# A helical minibinder against a DNA repair methyltransferase

Our target was the methylated-DNA--[protein]-cysteine S-methyltransferase from Micrococcaceae, and our starting design was a 73-residue minibinder.

Target: MSETIPATTVRYALVPSPIGPLLVAALGQEIVQVAFENQNFERVLEQLQVKFALPVQRDDDALAFAAEQFGEYFAGTRKTFELPTYKDAADRFITRVQHRLVTIPYGQTRTYGQLATELEKPGAARAVGSACAKNPLPLLQPCHRVVRSDGTMGEFSGTPRAKRYLLALEAGENPEPPTS

Starting design: QNELVAEFERIIRELLKDKNVSPQDLFKAFNEAMRALRREGRREGDPERFRRDLREMQDIYAEAMRELRRRRQ

The binder sat on two helices. Helix 2 lay against the target's helix around E68 to A75, with binder F27 also reaching target S17 and P18. Helix 3 ran from the target's acidic D60 and D61, past that P16 to P18 loop, to E176 in its tail.

Every structure and outcome here came from computation, with nothing measured at the bench. Each design was compared with its parent, the best design so far. Mutations always refer to the binder.

## Along helix 3

We began with R51E and R55I. The arginines had formed salt bridges with target D61 and D60 respectively, though R55 also lay near target R58. On evaluation, this binder was predicted to bind far more weakly than the parent. No reliable pose emerged, plausibly because both bridges were gone and a negative charge now faced an acidic patch.

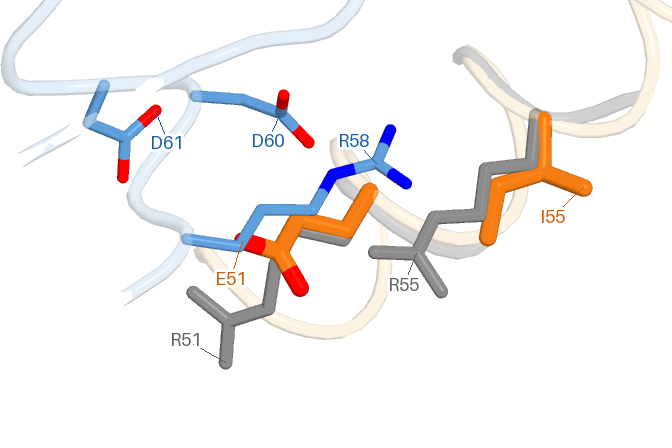
R51E and R55I on the parent's pose near target R58, D60 and D61, with old side chains gray, new ones orange and target residues blue. Dashes in these pictures mark polar contacts in a single prediction; the text goes by what most predictions agree on, which may be fewer bonds.

Next came A62M and M65W. A62 had no steady contact, and M65 only grazed target P18. Predicted binding after these mutations was reduced. M62 packed on target L14 and P21, while W65 met target G20 and P21 and hydrogen-bonded to E37. The pose shifted and helix 2 lost contacts, so two enlargements together may have been too bulky.

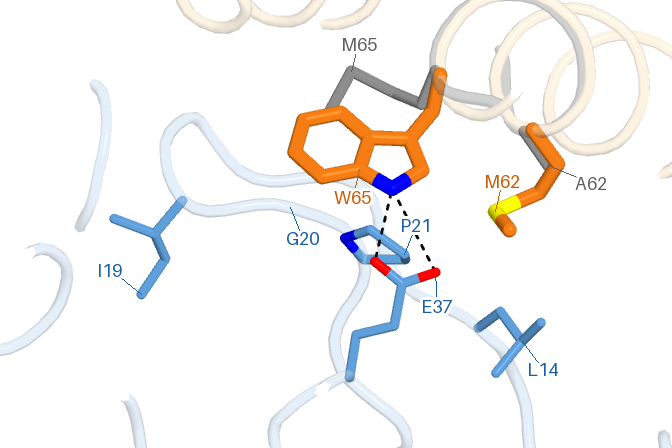
M65W and A62M near target L14, G20, P21 and E37, with the old binder laid onto the new pose.

We then tried M65I, again beside target P18, with R69K. R69 had hydrogen-bonded to that proline's backbone, bridged to target E176 and packed against the like-charged target R161. The mutant was expected to bind far less avidly than the parent. Its placement was too uncertain to reveal why.

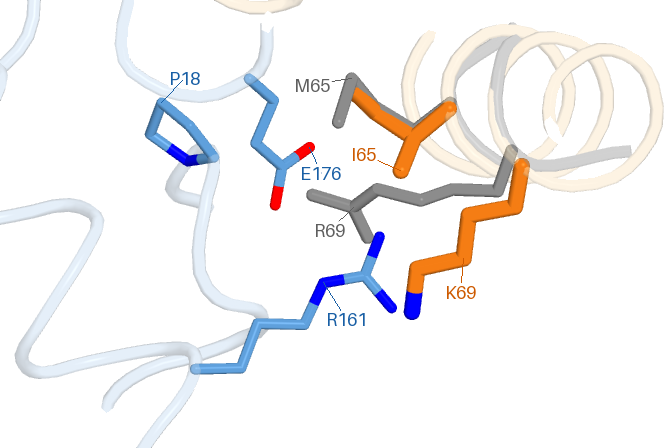
R69K and M65I on the parent's pose near target P18, R161 and E176.

## Helix 2 and the target's helix

N31F was paired with R69M. N31 had touched only target G71, and R69 had the contacts just described. What the pair did, basically, was boost predicted binding, and this design became the parent. F31 spread across target E68, G71, E72 and A75, while M69 just brushed target R161 and E176. Binder Y61 gained a hydrogen bond to the target's S17 backbone. A ring covering the small glycine and alanine could have helped, as could removing a positive charge beside target R161.

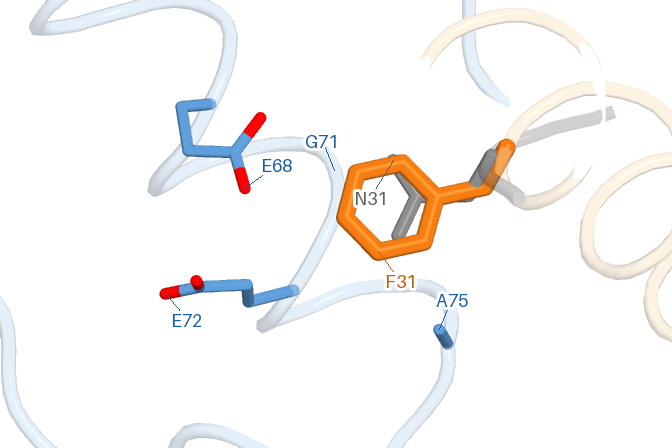
N31F against target E68, G71, E72 and A75.

F27Y and F31L altered that ring and F27, which sat among target S17, P18, G71 and F74. The binder bearing them badly underperformed the parent in the predictions, with no dependable pose. Perhaps the hydroxyl did not fit, or leucine covered the helix poorly.

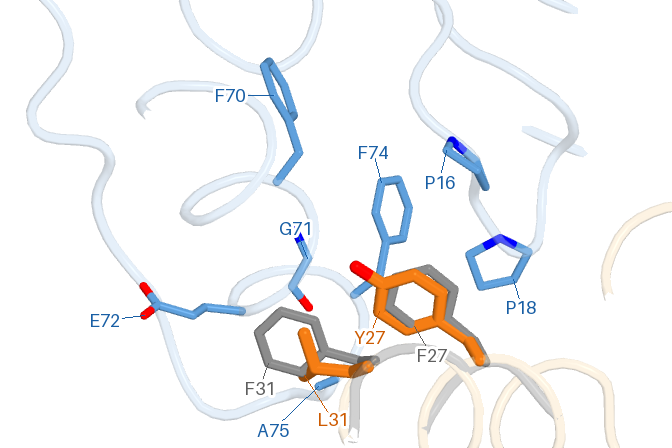
F27Y and F31L on the parent's pose near target P18, G71, F74 and A75.

## The target's loop and tail

We evaluated N20Q with Q58P. N20 had packed on target P178, and Q58 on target P16. This binder was predicted to bind more weakly than the parent. Q20 made no lasting contact, and P58 hardly reached target P16. Proline also lacks a backbone NH, so it may have strained helix 3.

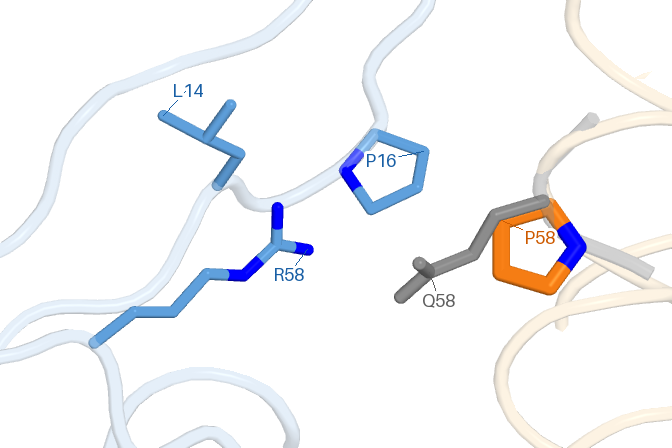
Q58P near target L14, P16 and R58.

Q58P returned with K28T, at a lysine resting on target A75. Computed binding was again reduced. T28 kept that contact, while P58 again made little of target P16. The shared proline was the natural suspect, though never tested alone.

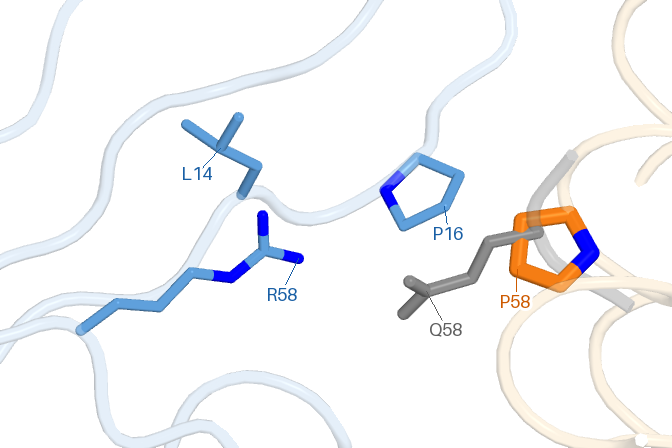
Q58P, from the design with K28T, near target L14, P16 and R58.

## Around target G71 to A75

Q24G removed a hydrogen bond to the target's F74 backbone, and E44T changed a residue with no steady contact. The mutant was expected to bind about as well as the parent. G24 skimmed target Y165 and T44 stayed uninvolved, suggesting that the hydrogen bond was dispensable.

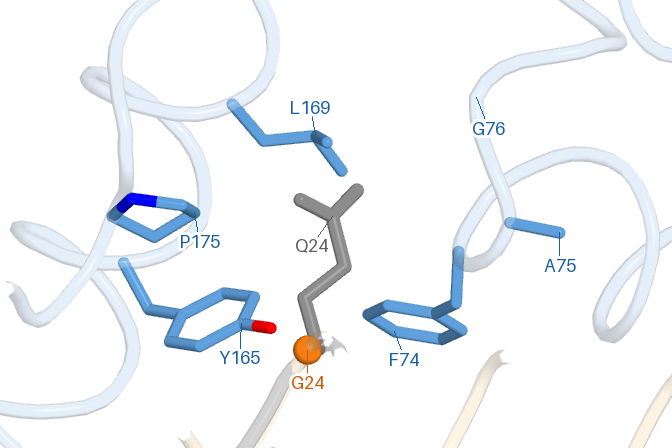
Q24G near target F74, A75, Y165 and P175.

F31E replaced the ring on the target's helix, while R72K replaced an arginine hydrogen-bonded to the target's E176 backbone. Together they sharply cut predicted binding. E31 kept only target G71 and A75, and K72 packed on target P177 without the hydrogen bond. Repulsion between E31 and target E68 and E72 was a likely contributor.

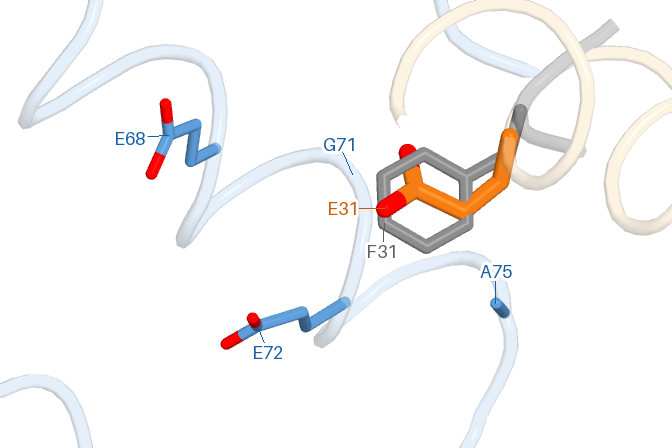
F31E near target E68, G71, E72 and A75.

F27W enlarged the ring between the target's loop and helix, and R51K changed the partner of target D61. This binder fell far short of the parent in the predictions. W27 added target P16 and A75 and a hydrogen bond to the G71 backbone, but K51 lost the salt bridge, and binder Y61 left target P16. The extra contacts apparently could not offset the lost bridge or possible crowding.

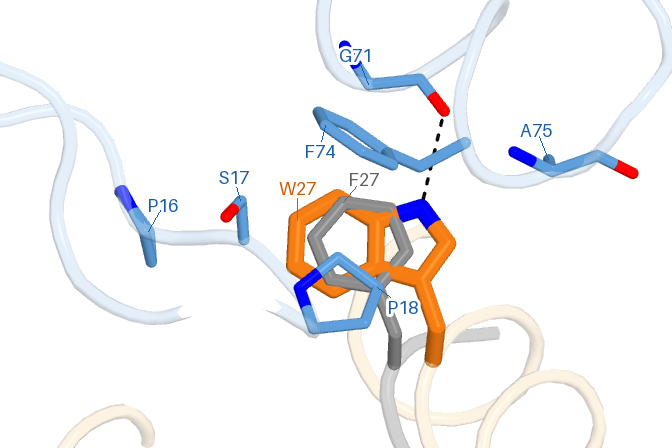
F27W among target P16, S17, P18, G71, F74 and A75.

We evaluated N20H and Q24L, at the residues touching target P178 and the F74 backbone. This binder was predicted to bind about as strongly as the parent. H20 kept its proline contact, while L24 lightly touched target F74, Y165, N174 and P175. Position 24 again looked tolerant.

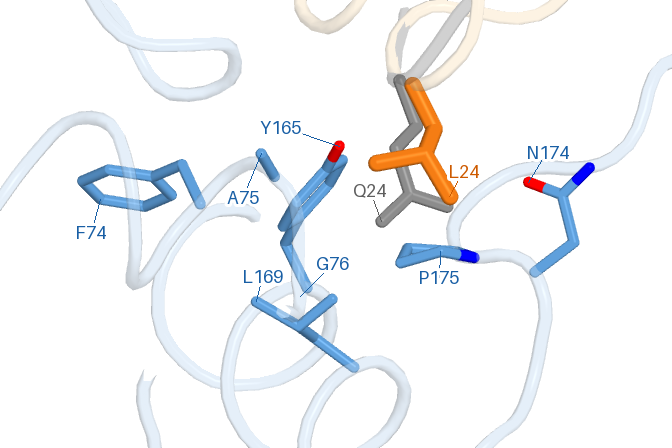
Q24L near target F74, Y165, N174 and P175.

Q24R revisited that hydrogen-bonding position, alongside F31H on the target's helix. Modelled binding was essentially unchanged. R24 packed on target N174, and H31 retained target G71, E72 and A75. Another flat ring could apparently stand in for phenylalanine.

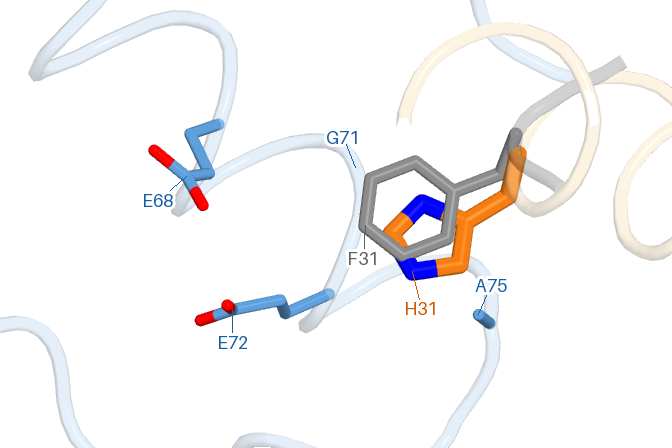
F31H against target E68, G71, E72 and A75.

## The two ends of the interface

S22Q came with R55M. S22 had grazed target N174 and E176, while R55 had bridged to target D60 and packed on target R58. The mutant was expected to bind far less avidly than the parent. Q22 packed on target N174, but M55 held nothing steadily. As with R55I, losing the salt bridge was a plausible cause.

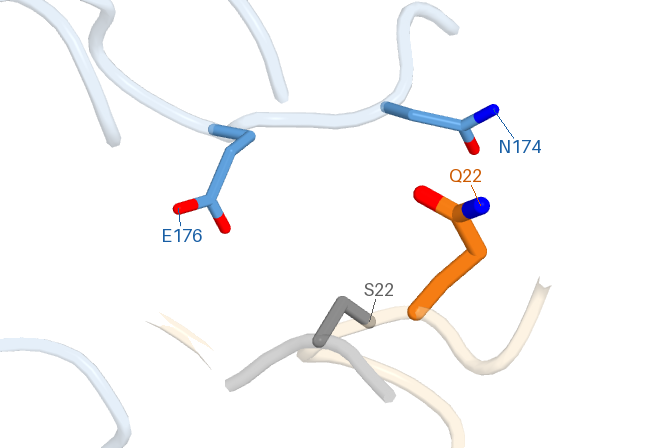
S22Q near target N174 and E176.

P23S changed a proline packed on target E176, and F31H again swapped the ring over target G71. The pair greatly reduced predicted binding. S23 hydrogen-bonded to target E176 through both backbone and side chain, and H31 packed as before. Since histidine had been tolerated alongside Q24R, suspicion fell on the serine, perhaps because proline steadied the start of helix 2.

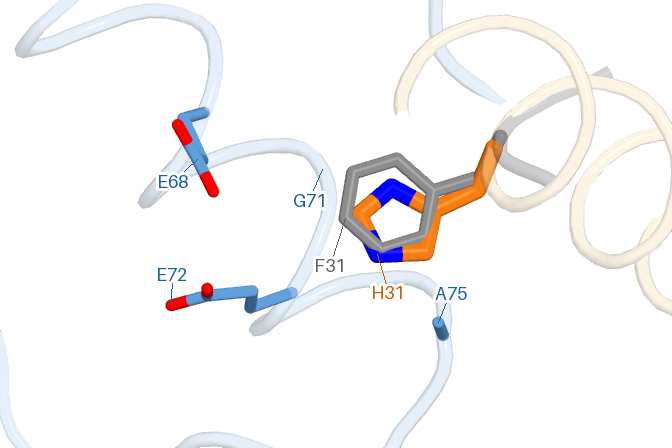
F31H, from the design with P23S, near target E68, G71, E72 and A75.

## Helix 3 and the target's loop

Q58E and Y61F changed two residues packed on target P16; Y61 also touched target S17 and hydrogen-bonded to its backbone. The binder bearing them underperformed the parent in the predictions. E58 stayed on target P16, but F61 kept only its packing on S17. The missing hydroxyl may have mattered, as may the added charge.

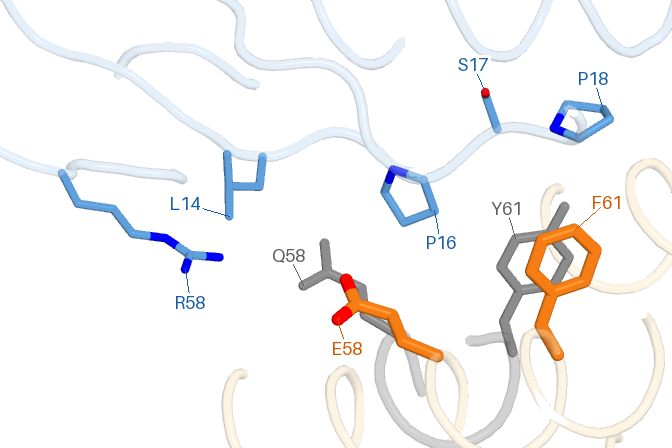
Y61F and Q58E near target P16, S17, P18 and R58.

We evaluated L54R with M65W. In this parent, L54 had no steady contact and M65 packed on target P18. This binder was predicted to bind more strongly, and both mutations were kept. R54 formed a second salt bridge to target D61. W65 lay along target P18, I19 and G20, hydrogen-bonding to the P18 backbone. Either could have supplied the gain. Tryptophan sat differently here than it had beside M62, so its value probably depended on its surroundings.

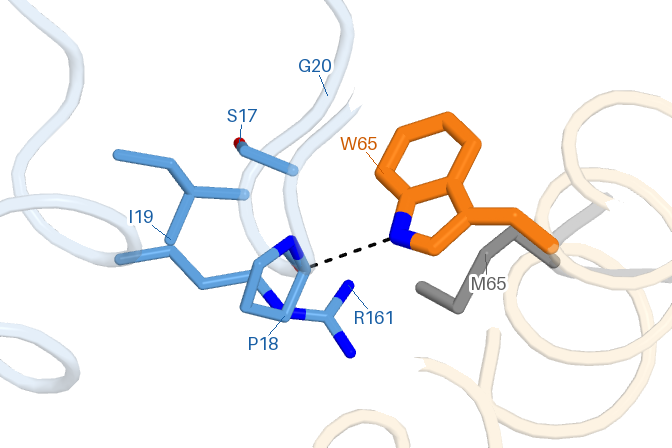
M65W near target S17, P18, I19, G20 and R161.

## The whole interface

That design was the best overall. Carrying N31F, L54R, M65W and R69M, it had a confidently modelled interface and was predicted to bind far better than the start.

Final design: QNELVAEFERIIRELLKDKNVSPQDLFKAFFEAMRALRREGRREGDPERFRRDRREMQDIYAEAWRELMRRRQ

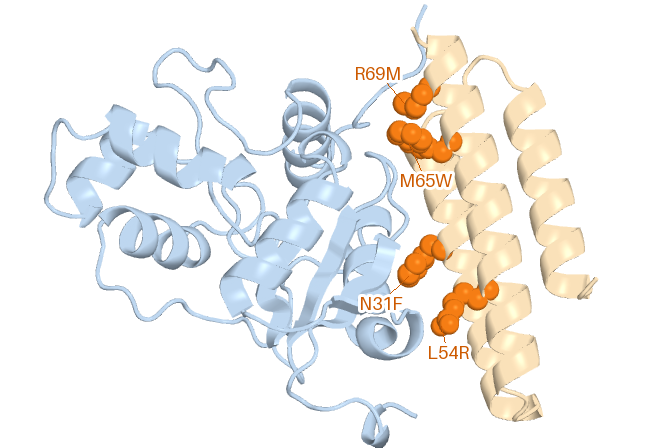
The final complex, with the target pale blue, the binder pale orange and the changed side chains as orange spheres.

So what did this target want? Because mutations came in pairs, each preference remained an inference. The predictions favored aromatic rings on its loop and helix: phenylalanine at binder position 27, phenylalanine or histidine at 31, tyrosine at 61, and tryptophan at 65 with alanine left at 62. They favored arginines at 51, 54 and 55 toward target D60 and D61. Near the target's tail, they favored proline at 23, neutral methionine at 69 and arginine at 72, while position 24 accepted very different side chains.

They argued against acidic residues at 31 or 51, proline at 58, larger rings at 27, and trading interface arginines for lysine, even when a design gained contacts elsewhere.